Nanobody mutations against a Bacillaceae DUF4352 domain-containing protein

Target sequence: MKHLIMLVFSLILLAGCSTYGNNTESHAETKDSTAPFEIPEKKKYSNNPQASDDRELKQAGDHIEDENGQLALETIKEGHTVEEIGPVQLVIEDIKVLNYSPSPDLIDYFHAFSDNEANFNYIKFTVAVKNTSDQPINFAPVDLLETNAGEKKDFDDDFYLEKLYGKYESGEVKFGNMGFVLNDTKVDELKSITITTSDVMDESQGTIAEAKEFEIGLE

Starting nanobody (VHH): EVQLVESGGGLVQAGGSLRLSCAASGFTPTNDIMYWYRQAPGKEREWVAAIKLSGSSRYADSVKGRFTISRDNSKNTVYLQMNSLKPEDTAVYYCNVAGIDDDDDNTYYWGQGTQVTVSS

Structure prediction before any mutation:
Amino acid sequence: MKHLIMLVFSLILLAGCSTYGNNTESHAETKDSTAPFEIPEKKKYSNNPQASDDRELKQAGDHIEDENGQLALETIKEGHTVEEIGPVQLVIEDIKVLNYSPSPDLIDYFHAFSDNEANFNYIKFTVAVKNTSDQPINFAPVDLLETNAGEKKDFDDDFYLEKLYGKYESGEVKFGNMGFVLNDTKVDELKSITITTSDVMDESQGTIAEAKEFEIGLE
Amino acid sequence: EVQLVESGGGLVQAGGSLRLSCAASGFTPTNDIMYWYRQAPGKEREWVAAIKLSGSSRYADSVKGRFTISRDNSKNTVYLQMNSLKPEDTAVYYCNVAGIDDDDDNTYYWGQGTQVTVSS
Repeated sequence: MKHLIMLVFSLILLAGCSTYGNNTESHAETKDSTAPFEIPEKKKYSNNPQASDDRELKQAGDHIEDENGQLALETIKEGHTVEEIGPVQLVIEDIKVLNYSPSPDLIDYFHAFSDNEANFNYIKFTVAVKNTSDQPINFAPVDLLETNAGEKKDFDDDFYLEKLYGKYESGEVKFGNMGFVLNDTKVDELKSITITTSDVMDESQGTIAEAKEFEIGLE
Repeated sequence: EVQLVESGGGLVQAGGSLRLSCAASGFTPTNDIMYWYRQAPGKEREWVAAIKLSGSSRYADSVKGRFTISRDNSKNTVYLQMNSLKPEDTAVYYCNVAGIDDDDDNTYYWGQGTQVTVSS
């Protein structure tokens, strides 16, 4: 439904790109799309004051220790998911499940997130968002995340806090990492996540596009 | 400049109730997390409760079911409703705010504290 119609949409779309990025209800697959805009490699791995650096963690069992604590990779799903929500292009890349033991000076921060602040598992992924419209919008890439085990996280359960929600100026791209503690879902039970975005809103709080719900398989 | 002012402490009999308030100024809440801690004389500071901007909250095991944290974002104020108080709850109670500033630093701000004394 989504993609071939977009190609017919306009001559402008033909100059841009992909047939793809749309809203099939029984979404068989949304992968192998090239990202519709460039995502700098450095931003995928920038430092975060609440998390150890996961850049070198590429295979299950990889681990690192740094000033923020000890981090081990449990699982990784490489690749990316591309979604379009009206004028917004959303890319979610490489989904990691990590085991984290924060350093003592960070444990107090995790009281707000974890049932076991000294050691927990979390889902981490890189997000990139572009506003392709000619006006400012308000958008949150993850308003709700739900695991297949029924554990729900909302936007302020993200402990990376890399400012990926809020206002996007016309043409603006934001990218960064998000991380969600798993309190109720075991790593071996985690098969998929379902993400619901916010609506895309204009500056007058009018809805430009309604929220989109999509599932990402992790196996 | 971020400032936090706790109030509402006092002397109460075991089984009684108190409501603490913490008024915050000098920041705009975006992803701020507000916390209550307590410290009894000669003891280490102990986490009590946390609340996120959404109202989602978490509690230390020692207070679950007895204490309720809440916030009024229009007033930048967090509350701690303390019911079924025990002598073990006697402490100075502090509020704390954690947020990320423009430099992506994790920043903590603390209040001066308010004394809660629970007599048996």

The site combined a helical stretch of the target (Asp108, Tyr109, His111, Ala112, Phe113), an acidic patch (Asp156, Asp157) and loop residues including Pro49, Asp115 and Leu161. Binder Ile33, Tyr35, Tyr37, Trp47 and Ala50 lay against the helical stretch, with Lys52, Ser54 and Arg58 making polar contacts nearby. Numbering is sequential along each chain, not by an antibody scheme.

Every structure and every verdict on binding here came from computation, not measurement. Each mutant was built on and compared with the template, meaning the best design up to that point.

1. Y35S/S54D scored far below the template. No reliable pose emerged, so any explanation rests on the old contacts. Binder Tyr35 had packed on target Ala112 and hydrogen-bonded to the Tyr109 backbone, a reach serine probably lacked. Binder Ser54 had hydrogen-bonded to target Asp156, which an aspartate might repel.

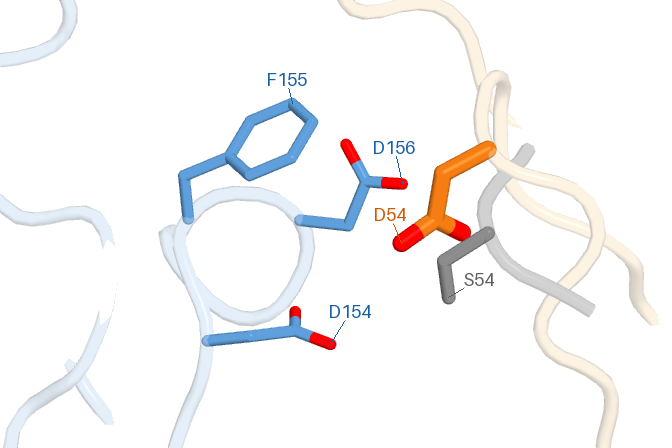
S54D near target Asp154, Phe155 and Asp156, with the old side chain in gray, the new one in orange and target residues in blue. Throughout, dashed lines are the polar contacts of just the one model drawn; the text goes by what most predictions agree on, which may be fewer bonds.

2. D104N/N106M had higher predicted affinity and became the template. Both CDR3 positions had only grazed the target. Now binder Asn104 packed on target Pro49, and Met106 on target Pro49, Gln50 and Tyr109. Methionine's flexible, nonpolar chain plausibly suited those rings, though the lost negative charge may also have helped.

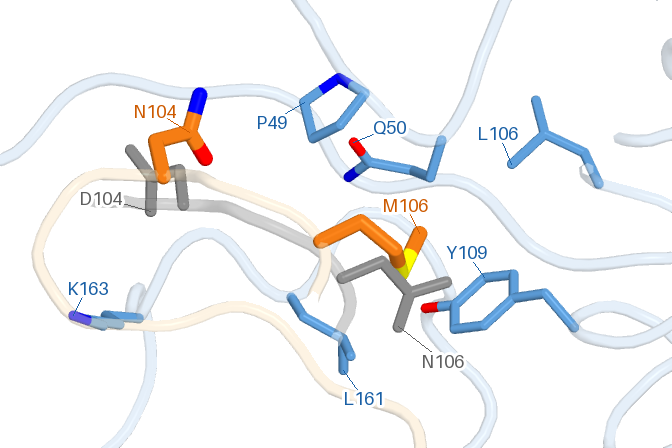
D104N/N106M with target Pro49, Gln50, Leu106 and Tyr109.

3. T30S/I33V scored about level with the template and was not kept. Binder position 30 stayed peripheral, while the shorter Val33 held target Ala112 and Phe113 but lost Tyr109. The pose shifted and binder Arg45 lost its salt bridge to target Asp108, apparently at little cost.

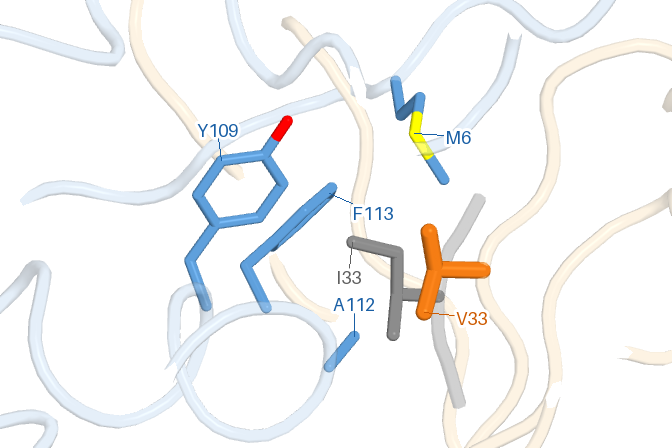
I33V beside target Tyr109, Ala112 and Phe113.

4. With S54D/R58G, predicted affinity was far lower and the pose could not be placed with confidence. Binder Arg58 had formed a salt bridge with target Asp115, hydrogen-bonded to the His111 and Ser114 backbones, and packed on Ala112 and Phe113. Glycine had no side chain for those jobs, but the aspartate at binder position 54 may have been just as costly.

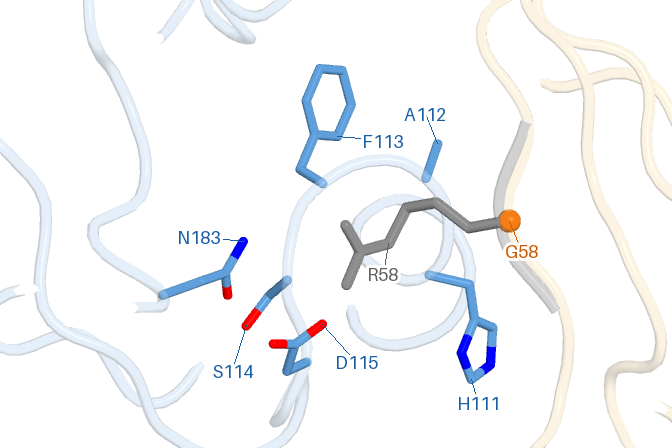
R58G, laid onto the template's pose, with target His111, Ala112, Phe113, Ser114 and Asp115.

5. Y35I/D102Y came in far below the template. Binder Ile35 packed only on target Asp108, giving up the tyrosine's backbone hydrogen bond and its packing on target Tyr109, His111 and Ala112. Binder Tyr102 lost the aspartate's salt bridge to target Lys163. A new hydrogen bond from binder Tyr37 to target Asp108 evidently did not compensate.

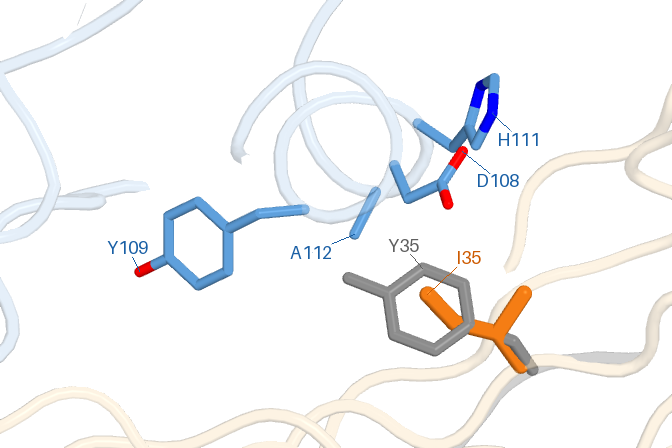
Y35I facing target Asp108, Tyr109, His111 and Ala112.

6. K52R/S54G scored above the template and replaced it. Binder Arg52 kept the salt bridge to target Asp157 and hydrogen-bonded to the backbones of both Ala112 and Asp156. The backbone of binder Gly54, Gly55 and Ser56 now hydrogen-bonded to target Asp156. Glycine's flexibility may have let CDR2 curl around that carboxylate.

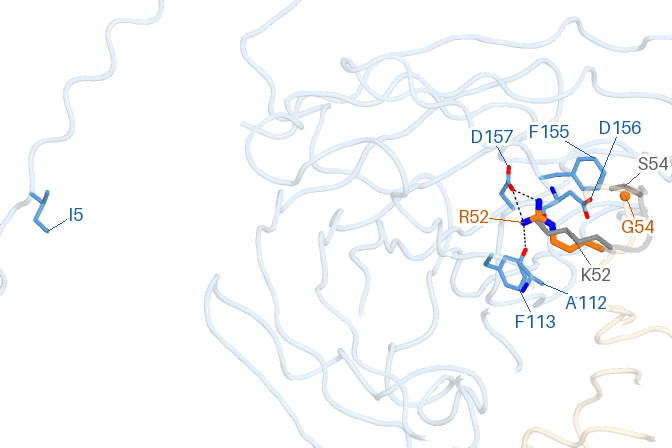
K52R/S54G among target Ala112, Phe113, Asp156 and Asp157.

7. Predicted affinity was lower for G55R/N104W. Binder Arg55 retained the backbone hydrogen bond to target Asp156 but added no salt bridge. Binder Trp104 traded a hydrogen bond with the target Asn47 backbone for packing on Glu162, and binder Ile33 and Ser56 lost some packing. Either bulky replacement could have disturbed the fit.

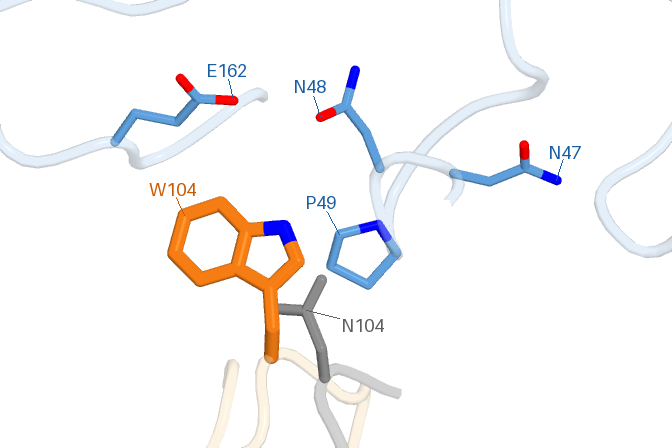
N104W near target Asn47, Pro49 and Glu162.

8. G54D/D105R scored far below the template. Binder Asp54 put a negative charge close to target Asp156, and the hydrogen bonds from binder positions 54 to 56 disappeared. Binder position 105 only brushed target Pro49 before and after, so repulsion at 54 was the likelier cause, consistent with both S54D mutants.

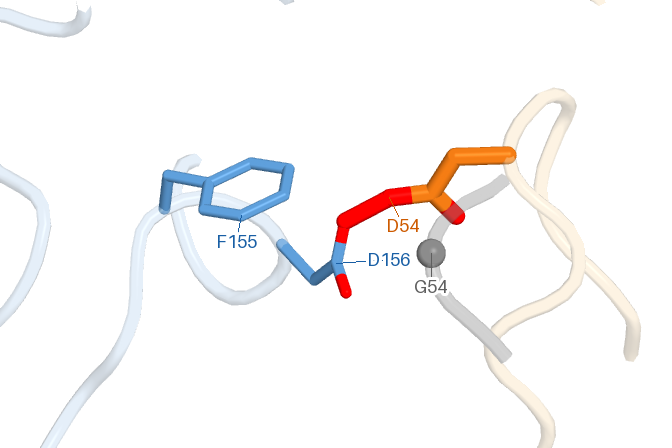
G54D next to target Phe155 and Asp156.

9. Y35F/Y108F left predicted affinity essentially unchanged, and the template stayed. Binder Phe35 lost the hydrogen bond to the target Tyr109 backbone but packed on that residue and Ala112. Binder Phe108 also settled against target Tyr109. This suggested that the ring at 35 mattered more than its hydroxyl.

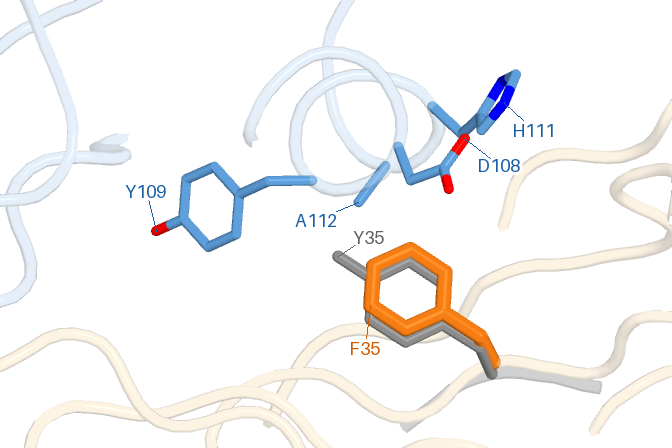
Y35F with target Asp108, Tyr109, His111 and Ala112.

10. For I33T/R52L, predicted affinity was much lower. The more polar binder Thr33 lost nearly all packing on target Tyr109, Ala112, Phe113 and Leu161. Binder Leu52 still packed but could form neither arginine's hydrogen bonds nor its salt bridge. Binder Arg58 took up target Asp157 while shedding some of its own contacts. Both mutations may have contributed.

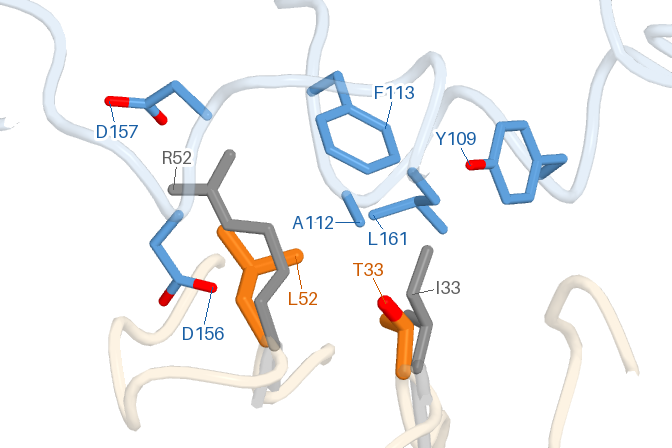
I33T/R52L against target Tyr109, Ala112, Phe113, Asp156 and Asp157.

11. T30S/R52K scored on a par with the template and was set aside. Binder Lys52 preserved the salt bridge to target Asp157 and the hydrogen bond to the Ala112 backbone, while Ser30 remained marginal. Either long, positive side chain seemed adequate at 52, hinting that mutant 6 owed more to S54G.

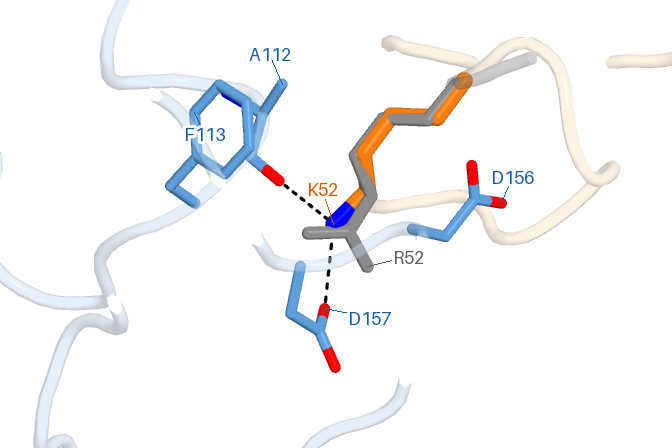
R52K beside target Ala112, Phe113, Asp156 and Asp157.

12. N31L/M106R made no clear difference to predicted affinity and was not adopted. Binder Leu31 lost contact with target Leu161, which binder Ile100 picked up. Binder Arg106 lost target Tyr109 but packed on Pro49, Gln50 and Leu106 and hydrogen-bonded to the Pro49 backbone. Length may therefore have counted for more than hydrophobicity there.

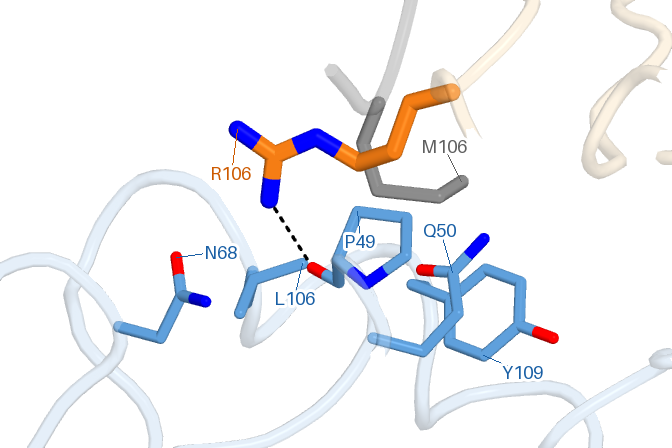
M106R near target Pro49, Gln50, Leu106 and Tyr109.

13. L53I/A98I had higher predicted affinity and was carried forward. Binder position 53 stayed at the fringe, whereas Ile98 packed on target Asp108 and Tyr109, where alanine had hardly reached. Binder Tyr35 and Tyr37 also gained contacts with target Asp108. Filling space beside the helix was the likely benefit, although A98I was never tried alone.

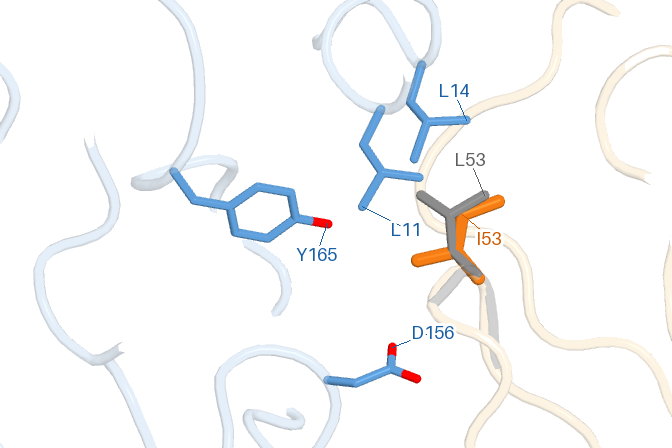
L53I, with the old binder laid onto the new pose, near target Asp156 and Tyr165.

14. N31L/D32H scored about the same as the template, which was retained. Binder Leu31 gave up packing on target Leu161 and Lys163 and a hydrogen bond to the Leu161 backbone. Binder position 32 had no stable contact either way. New contacts from binder Ile53 to target Asp156 and Leu161 may have offset the loss.

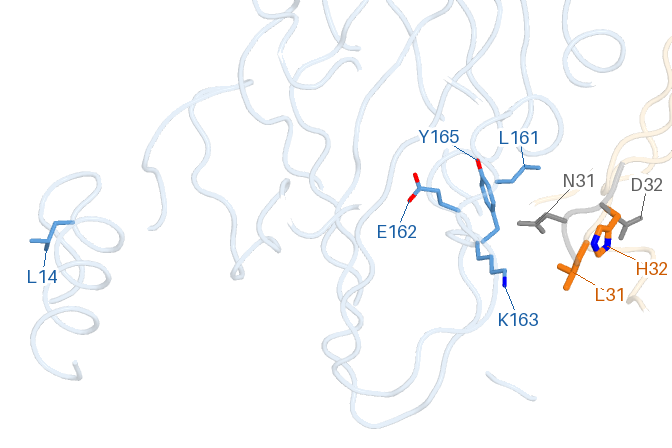
N31L/D32H with target Leu161, Glu162, Lys163 and Tyr165.

15. Predicted affinity held steady with P29T/D102L, so neither mutation was kept. Neither new residue made a lasting target contact, and binder Asp102 had only skimmed target Lys163 in this template. That tolerance pointed toward Y35I as the main problem in mutant 5.

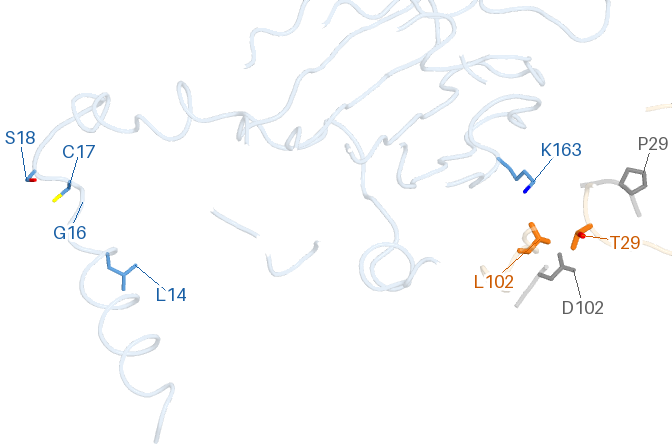
P29T/D102L with target Leu14, Cys17, Ser18 and Lys163.

16. P29Y/R52G scored far below the template. Binder position 29 again stayed out of the interface. Binder Gly52 lost the salt bridge to target Asp157, the hydrogen bonds to the Ala112 and Asp156 backbones, and the packing on Phe113. As with leucine, removing the long, positive side chain was the probable cause.

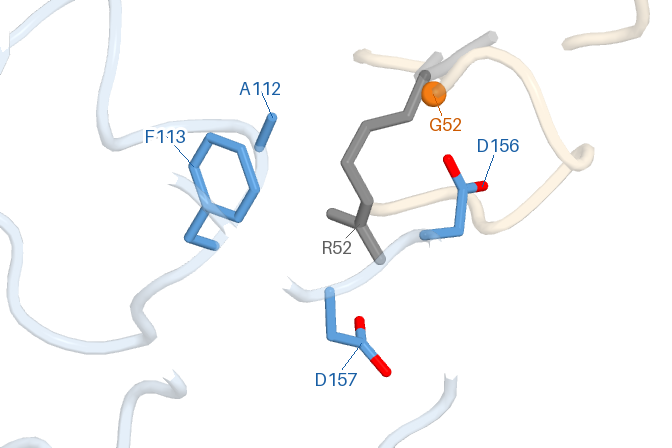
R52G opposite target Ala112, Phe113, Asp156 and Asp157.

17. N31M/Y35K gave far lower predicted affinity. Binder Met31 lost its target contacts, as Leu31 had without evident harm. Binder Lys35 kept a hydrogen bond to the target Asp108 backbone but none of the ring's packing, and binder Ile98 lost target Tyr109. The missing ring seemed the best explanation, and new contacts with target Lys163 did not make up the deficit.

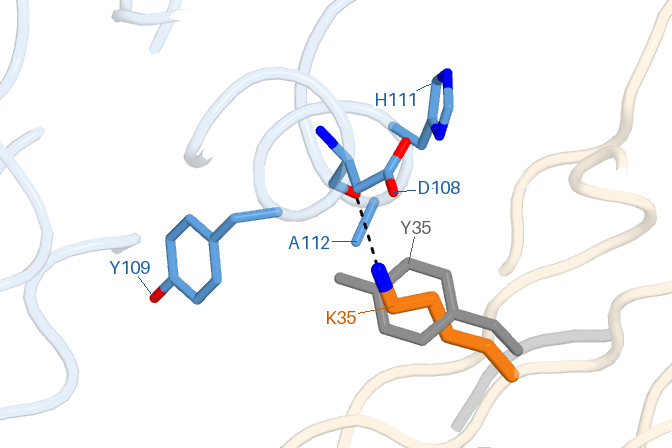
Y35K beside target Asp108, Tyr109, His111 and Ala112.

The best design was mutant 13, carrying K52R/L53I/S54G/A98I/D104N/N106M. Its predicted affinity was far higher than that of the starting nanobody, and its interface was modelled with confidence.

Final sequence: EVQLVESGGGLVQAGGSLRLSCAASGFTPTNDIMYWYRQAPGKEREWVAAIRIGGSSRYADSVKGRFTISRDNSKNTVYLQMNSLKPEDTAVYYCNVIGIDDDNDMTYYWGQGTQVTVSS

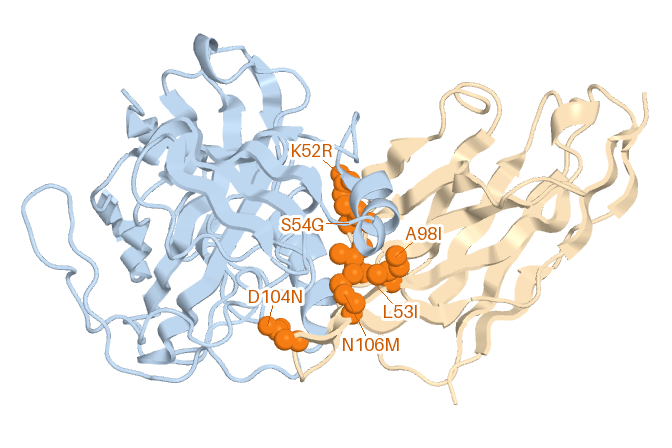
The final complex, with the target in pale blue, the binder in pale orange and side chains that differ from the start as orange spheres.

Since all mutations came in pairs, the preferences at single positions were inferred. Against the target's helical stretch, the predictions favored an aromatic ring at binder position 35, isoleucine or valine at 33, and isoleucine at 98. At target Asp156 and Asp157, they favored arginine or lysine at binder position 52 and glycine at 54, with the CDR2 backbone surrounding Asp156. The best design also kept binder Arg58 paired with target Asp115. Near target Pro49, a long side chain at binder position 106, methionine or arginine, was favored alongside Asn104. Binder positions 29 to 32 and 102 appeared tolerant. The changes to avoid, according to the predictions, were aspartate at 54, a non-aromatic residue at 35 and loss of the positive charge at 52, with less certain warnings against Thr33, Gly58 and the Arg55 and Trp104 pair.